# Building an antibody interface on a basic helix-turn-helix domain, one mutation at a time

R77 is the residue to look at first on this target, a helix-turn-helix domain-containing protein from Eubacteriales (the sequence may be only one domain of it). It sits in a loop within a strongly basic stretch, R71 to K79, with R59 on a nearby helix. That helix also carries E55 and H56, and another holds K44 and E48, so a binder meets mostly positive charge with an acidic patch to one side. The binder is an antibody Fv, and its residues are numbered sequentially along each chain.

Target: MQNKTEIMAQIVALLSQLIDNGAEPPKAMPPEHSAEPVEMLTIKECSEAVSGLSEHTVRQLVAQKKIPYIRTGQGKRGKILISKSALLDYMKGAA

Starting heavy and light chains: VH: QVQLKESGPGLVAPSQSLSITCTVSGFSLTDYGVHWVRQPPGKGLEWLGVIESKGSTFYNSALMSRLSINRDNSKSQVFLKLNSLQTDDTAIYYCARIDFDSEDDDDYWGQGTLVTVSA VL: DIQMTQSPASLSASVGETVTITCRASENLIDWLAWYQHKQGKSPQLLVYNTDDLAEGVPSRFSGSGSGTQFSLKINSLQPEDFGSYYCQHDLLSPYTFGGGTKLEIK

Each change in binding comes from computation, as do the structures; nothing here was measured. The starting design is the first reference, and a variant replaces it only when predicted to be better.

## 1. Heavy-chain F100R/D101Y

The variant with heavy-chain F100R/D101Y is predicted to be deleterious, so the starting design remains the reference. Both positions are in CDR-H3. One mutation swaps an aromatic ring for a positive charge, and the other swaps an acid for a neutral aromatic. Neither complex can be modelled reliably, so there are no contacts to compare. A plausible inference is that a more positive loop suits a basic surface poorly, but the two mutations aren't separated.

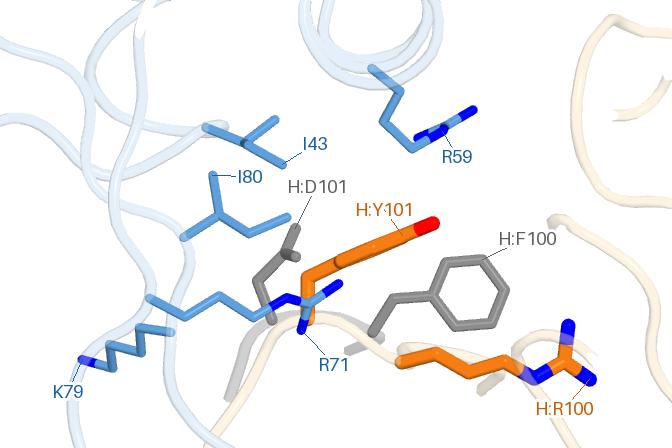
Heavy-chain F100R and D101Y, with the old side chains in gray, the new ones in orange, and target residues I43, R59, R71, K79 and I80 in blue. In every panel, a dashed line is a polar contact in that particular model; the text goes by what most predictions agree on, which may be fewer bonds.

## 2. Heavy-chain K54T

Heavy-chain K54T, in CDR-H2, is predicted to be neutral, and the reference stays. The mutation trades a long, positively charged side chain for a short polar one. The modelled position of the binder is still uncertain both before and after, so the contacts can't say why the change costs nothing.

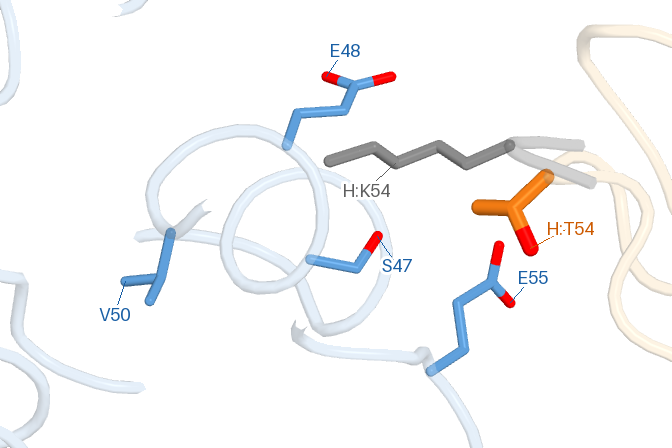
Heavy-chain K54T, with target residues S47, E48, V50 and E55.

## 3. Heavy-chain G33N

Heavy-chain G33N is predicted to be beneficial and becomes the new reference. G33 is in CDR-H1 and has no side chain to offer. In the variant, N33 forms an H-bond to the target's E55, and the complex now has a pose clear enough to read contacts from. The likely reason is simple: a polar amide has been placed beside a charged, polar partner.

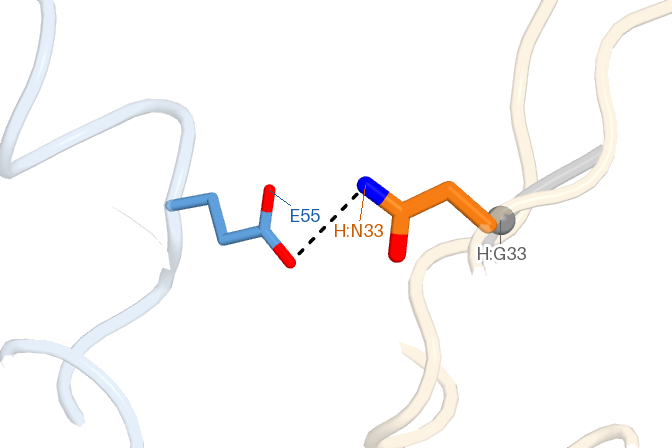
Heavy-chain G33N, with target residue E55.

## 4. Light-chain L54D

Light-chain L54D is expected to neither help nor hurt, so it isn't carried forward. L54, in CDR-L2, has no lasting contact with the target, and D54 only grazes G75. Elsewhere, heavy-chain S53 gains an H-bond to K44. The mutated position seems too far from the target for its chemistry to matter much, even with a basic loop nearby.

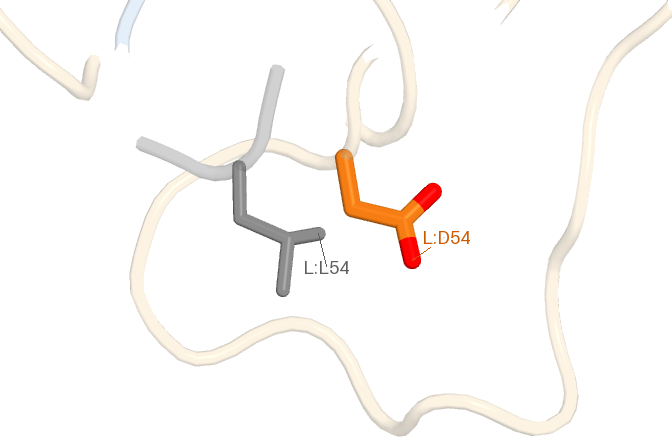
Light-chain L54D, where no target residue is close enough to be drawn.

## 5. Heavy-chain F58D with light-chain D91E

Together, heavy-chain F58D and light-chain D91E are predicted to be deleterious, and the reference holds. In CDR-H2, F58 packs against S54 and H56, while D58 only brushes H56. In CDR-L3, D91 has a salt bridge with R59; E91 keeps its backbone H-bond to R59 but moves the salt bridge to R77.

Other contacts shift too. Heavy-chain F100 loses its packing on R59, heavy-chain D101 its packing on I43, and light-chain L93 its packing on A63. Heavy-chain T30, S53 and F100 pick up new contacts with K44 or R71. Loss of the aromatic surface at position 58 may contribute, but this pair can't show which mutation does the damage.

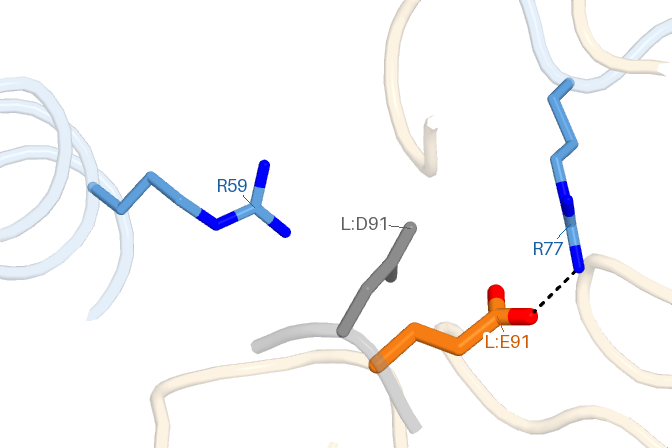
Light-chain D91E, with target residues R59 and R77.

## 6. Heavy-chain S102G

Heavy-chain S102G is predicted to be neutral, leaving the reference unchanged. The S102 side chain in CDR-H3 has no steady target contact. With glycine there, the backbone forms an H-bond with the backbone of G78, while heavy-chain K54 loses its packing on E48. Since the serine side chain was doing little, removing it would be expected to cost little.

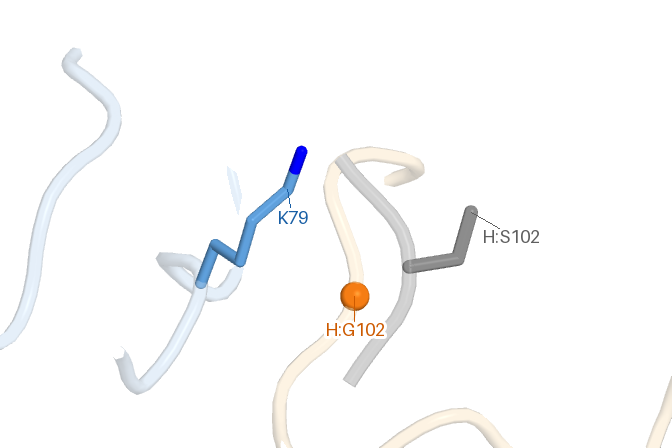
Heavy-chain S102G, with target residue K79.

## 7. Heavy-chain E52Y

Heavy-chain E52Y is expected to be a weaker binder, so E52 stays in the reference. This CDR-H2 side chain forms H-bonds to the backbone of E55 and H56 and packs on E55, despite the like charge close by. With Y52, the model no longer settles on a dependable arrangement. Tyrosine is bulkier and uncharged, so it probably can't replace the compact acid here.

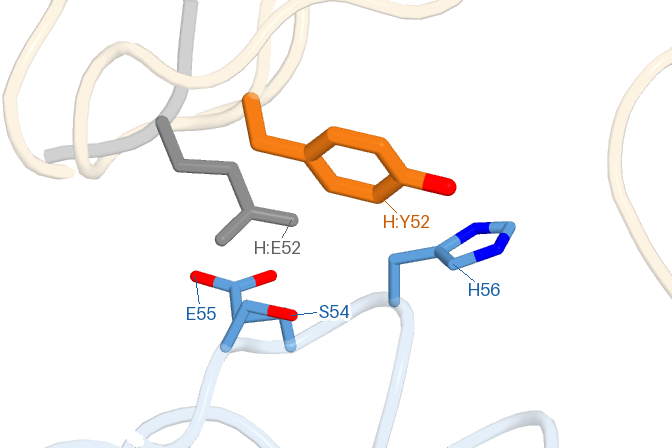
Heavy-chain E52Y, with target residues S54, E55 and H56.

## 8. Light-chain Y96D

Light-chain Y96D is predicted to be neutral and is not adopted. Y96, in CDR-L3, makes only slight contact with R59, and D96 has no steady contact at all. Light-chain D91 loses both its salt bridge and its backbone H-bond to R59, and heavy-chain F100 stops packing there. Heavy-chain S53, meanwhile, gains H-bonds to K44 and E55. These gains may offset the losses, though the contacts don't settle it.

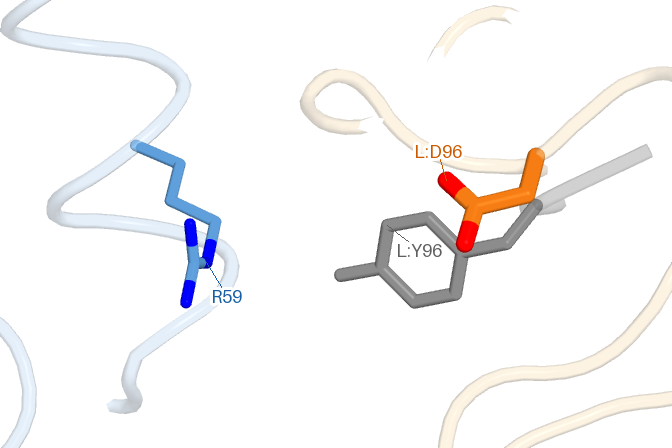
Light-chain Y96D, with target residue R59.

## 9. Light-chain L93I

Light-chain L93I is another mutation predicted to be neutral, and the reference keeps its leucine. In CDR-L3, L93 packs on Q60 and A63, whereas I93 packs only on Q60. Light-chain Y49 gains an H-bond to the backbone of R77, and heavy-chain K54 loses its packing on E48. Leucine and isoleucine are similar in size and greasiness, which fits the small effect.

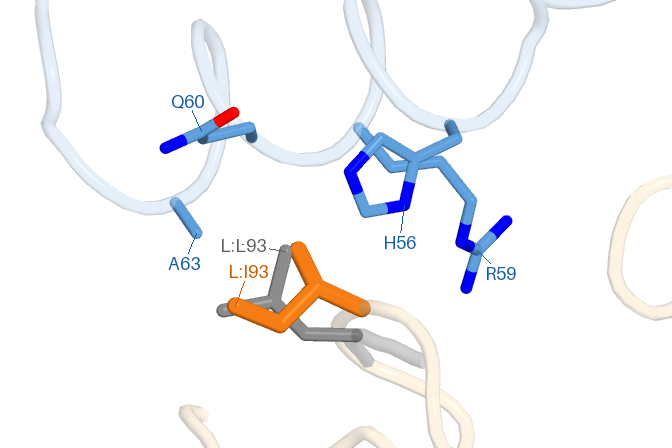
Light-chain L93I, with target residues H56, R59, Q60 and A63.

## 10. Light-chain L93Y

Light-chain L93Y is expected to help, and it becomes the new reference. Y93 keeps the packing on Q60 and A63 and extends it to R59. Nearby, light-chain S94 gains an H-bond to H56, Y96 packs on R59, and I30 packs on Y69.

There is a price: heavy-chain D101 and light-chain D91 both lose their salt bridges with R59. The likely advantage is the larger aromatic surface, which covers more of the helix and can lie against an arginine.

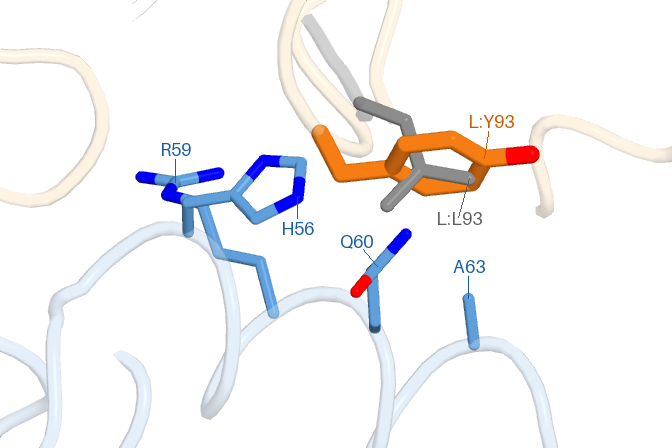
Light-chain L93Y, with target residues H56, R59, Q60 and A63.

## 11. Light-chain A55E

Light-chain A55E is predicted to be neutral, so the reference doesn't move. Neither A55 nor E55 of the binder's CDR-L2 has a steady target contact; the target's own E55 is a different residue. The only gain is heavy-chain D101 packing on I80. An added negative charge probably does little here because it doesn't reach a basic partner.

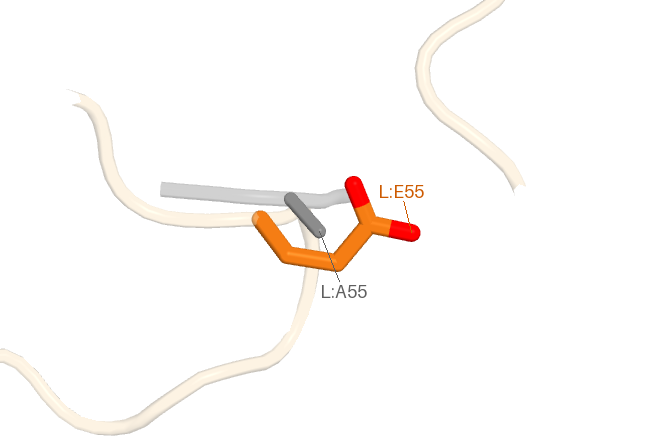
Light-chain A55E, where no target residue is close enough to be drawn.

## 12. Heavy-chain S53G

Heavy-chain S53G is predicted to be deleterious, and S53 is retained. In CDR-H2, S53 makes light contact with K44 and E55, and G53 makes none that lasts. Heavy-chain K54 also gives up its packing on E48 and forms an H-bond to the backbone of V50 instead. Losing a small polar side chain between two charged residues is a reasonable explanation.

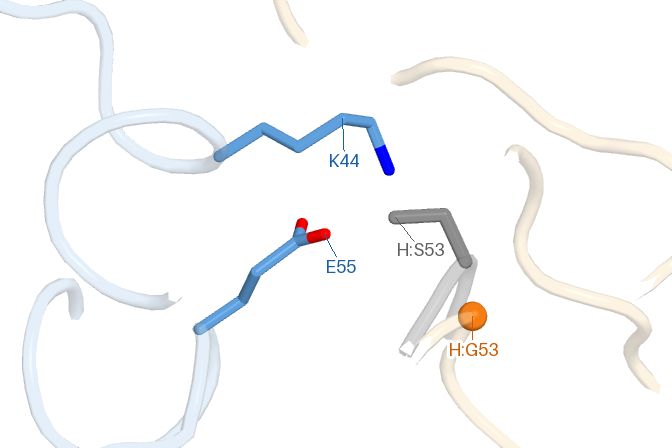
Heavy-chain S53G, with target residues K44 and E55.

## 13. Heavy-chain E52S

Heavy-chain E52S is expected to be a much weaker binder, so E52 again remains in the reference. The glutamate's H-bonds to the backbone of E55 and H56 are at stake, along with its packing on E55. Once more, no trustworthy complex is modelled. Serine is polar but shorter and uncharged, so polarity alone doesn't appear to be enough at this position.

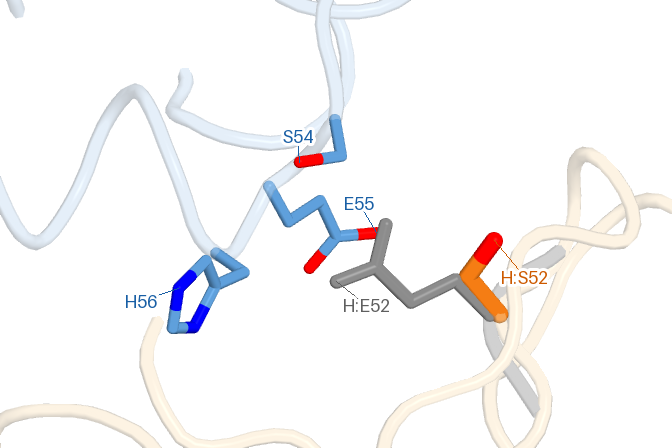
Heavy-chain E52S laid onto the earlier design's pose, with target residues S54, E55 and H56.

## 14. Heavy-chain F100Y

Heavy-chain F100Y is predicted to be neutral, and phenylalanine stays in the reference. In CDR-H3, F100 packs on R59, and Y100 packs on both R59 and R77. Light-chain L46 gains packing on R77, and light-chain Y49 gains H-bonds to the backbone of G75 and K76. Against that, heavy-chain K54 loses E48 and light-chain Y96 loses R59. Both rings are aromatic, which may be why the swap is tolerated.

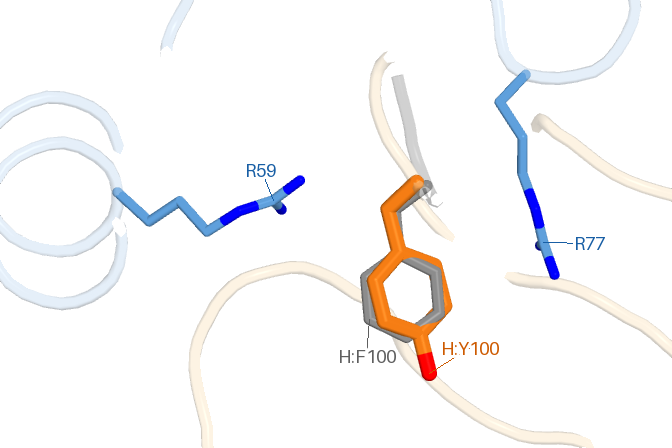
Heavy-chain F100Y, with target residues R59 and R77.

## 15. Light-chain D31L

Light-chain D31L is predicted to be strongly deleterious, and the reference keeps D31. This CDR-L1 aspartate has a salt bridge with R71, while L31 has no steady contact. Further contacts go with it: heavy-chain N33 to K44, light-chain I30 to Y69, and light-chain W32 to R59. The probable cause is the replacement of a negative charge beside an arginine with a greasy side chain.

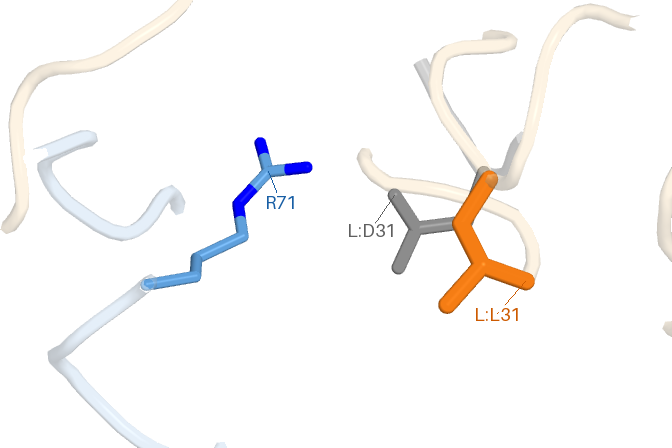
Light-chain D31L, with target residue R71.

## 16. Heavy-chain F58Y/S102E

Heavy-chain F58Y/S102E is expected to hurt, and the reference is unchanged. Y58 gains an H-bond to S54 and still packs on H56. E102 makes only light contact with K44 and R77, much as S102 did with R77 alone.

Light-chain Y93 loses its packing on R59, L92 loses its backbone H-bond there, and heavy-chain K54 loses E48. The local contacts look acceptable, so they don't explain the result, and the blame can't be divided between the two mutations.

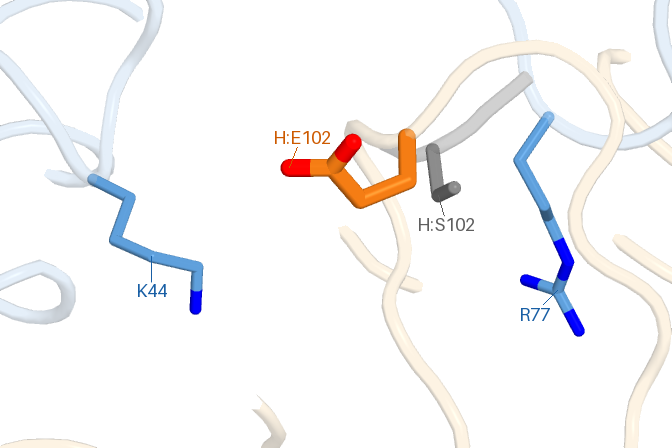
Heavy-chain S102E, with target residues K44 and R77.

## 17. Light-chain Y49W/D53E

Light-chain Y49W/D53E is predicted to be strongly beneficial and becomes the new reference. Y49, a framework residue, packs on R77 and forms an H-bond to its backbone. W49 packs on K76, R77 and G78, with its H-bond now to the backbone of K76. In CDR-L2, D53 packs on K76, but E53 has no steady contact.

Heavy-chain D101 gains a salt bridge with R59 and packing on I80, while light-chain D31 loses its salt bridge with R71. The larger aromatic surface of tryptophan is a likely contributor, but the pair was not split.

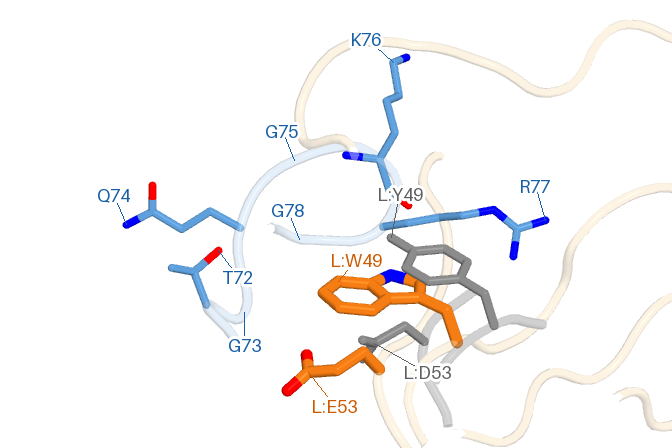
Light-chain Y49W and D53E, with target residues T72, G73, Q74, G75, K76, R77 and G78.

## 18. Heavy-chain F58Y with light-chain E53D

Heavy-chain F58Y with light-chain E53D is expected to be a far weaker binder, so the reference stands. As before, Y58 forms an H-bond to S54 and packs on H56. Neither E53 nor D53 has a steady contact in this setting.

Away from the mutations, heavy-chain S102 loses its backbone H-bond with G78, E103 its packing on G78, and light-chain I30 its packing on Y69. The contacts at the mutated positions don't account for so large a drop, and neither mutation can be singled out.

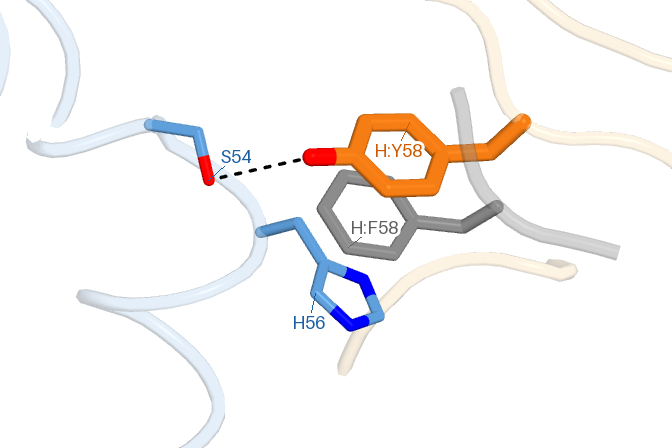
Heavy-chain F58Y, with target residues S54 and H56.

## The overall best design

The best design is the variant from trial 17, which carries heavy-chain G33N and light-chain L93Y, Y49W and D53E. It is predicted to be a far stronger binder than the starting design, with moderate confidence in its modelled interface.

Final heavy and light chains: VH: QVQLKESGPGLVAPSQSLSITCTVSGFSLTDYNVHWVRQPPGKGLEWLGVIESKGSTFYNSALMSRLSINRDNSKSQVFLKLNSLQTDDTAIYYCARIDFDSEDDDDYWGQGTLVTVSA VL: DIQMTQSPASLSASVGETVTITCRASENLIDWLAWYQHKQGKSPQLLVWNTDELAEGVPSRFSGSGSGTQFSLKINSLQPEDFGSYYCQHDLYSPYTFGGGTKLEIK

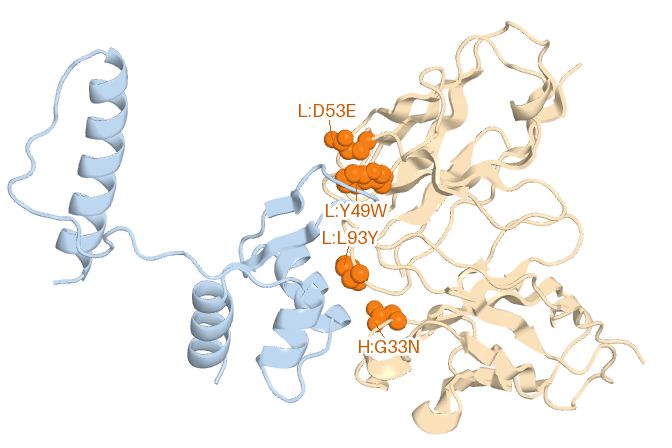
The whole final complex, with the target in pale blue, the binder in pale orange, and the side chains that differ from the start as orange spheres.

## What this target wants from a binder

The predictions favor aromatic surface against the basic loop and the R59 helix. At light-chain position 93, tyrosine is favored over leucine, while isoleucine is about equal to leucine. At light-chain position 49, tryptophan is the best choice seen, though it was only tried together with D53E. Heavy-chain position 100 accepts phenylalanine or tyrosine.

They also favor acids facing the arginines and lysines. In the final model, heavy-chain D101 pairs with R59, D106 with K76 and D107 with R77, while light-chain D91 pairs with R71 and E56 with K76. Light-chain D31 needs more caution: leucine there is strongly disfavored, yet the final design improves without the D31 salt bridge to R71. An acid placed out of reach, as at light-chain positions 54 and 55, brings no predicted gain.

On the E55 side, small and specific polar contacts matter. Heavy-chain N33 is favored over glycine, and S53 over glycine. E52 should stay glutamate, since both tyrosine and serine are predicted to hurt. Heavy-chain K54 forms a salt bridge with E48 in the final model, but its only test came before there was a clear pose, and threonine was neutral.

Heavy-chain F58 is best left alone. Aspartate and tyrosine both appear only in weaker variants, though always alongside another mutation, so the case against them is suggestive rather than proven.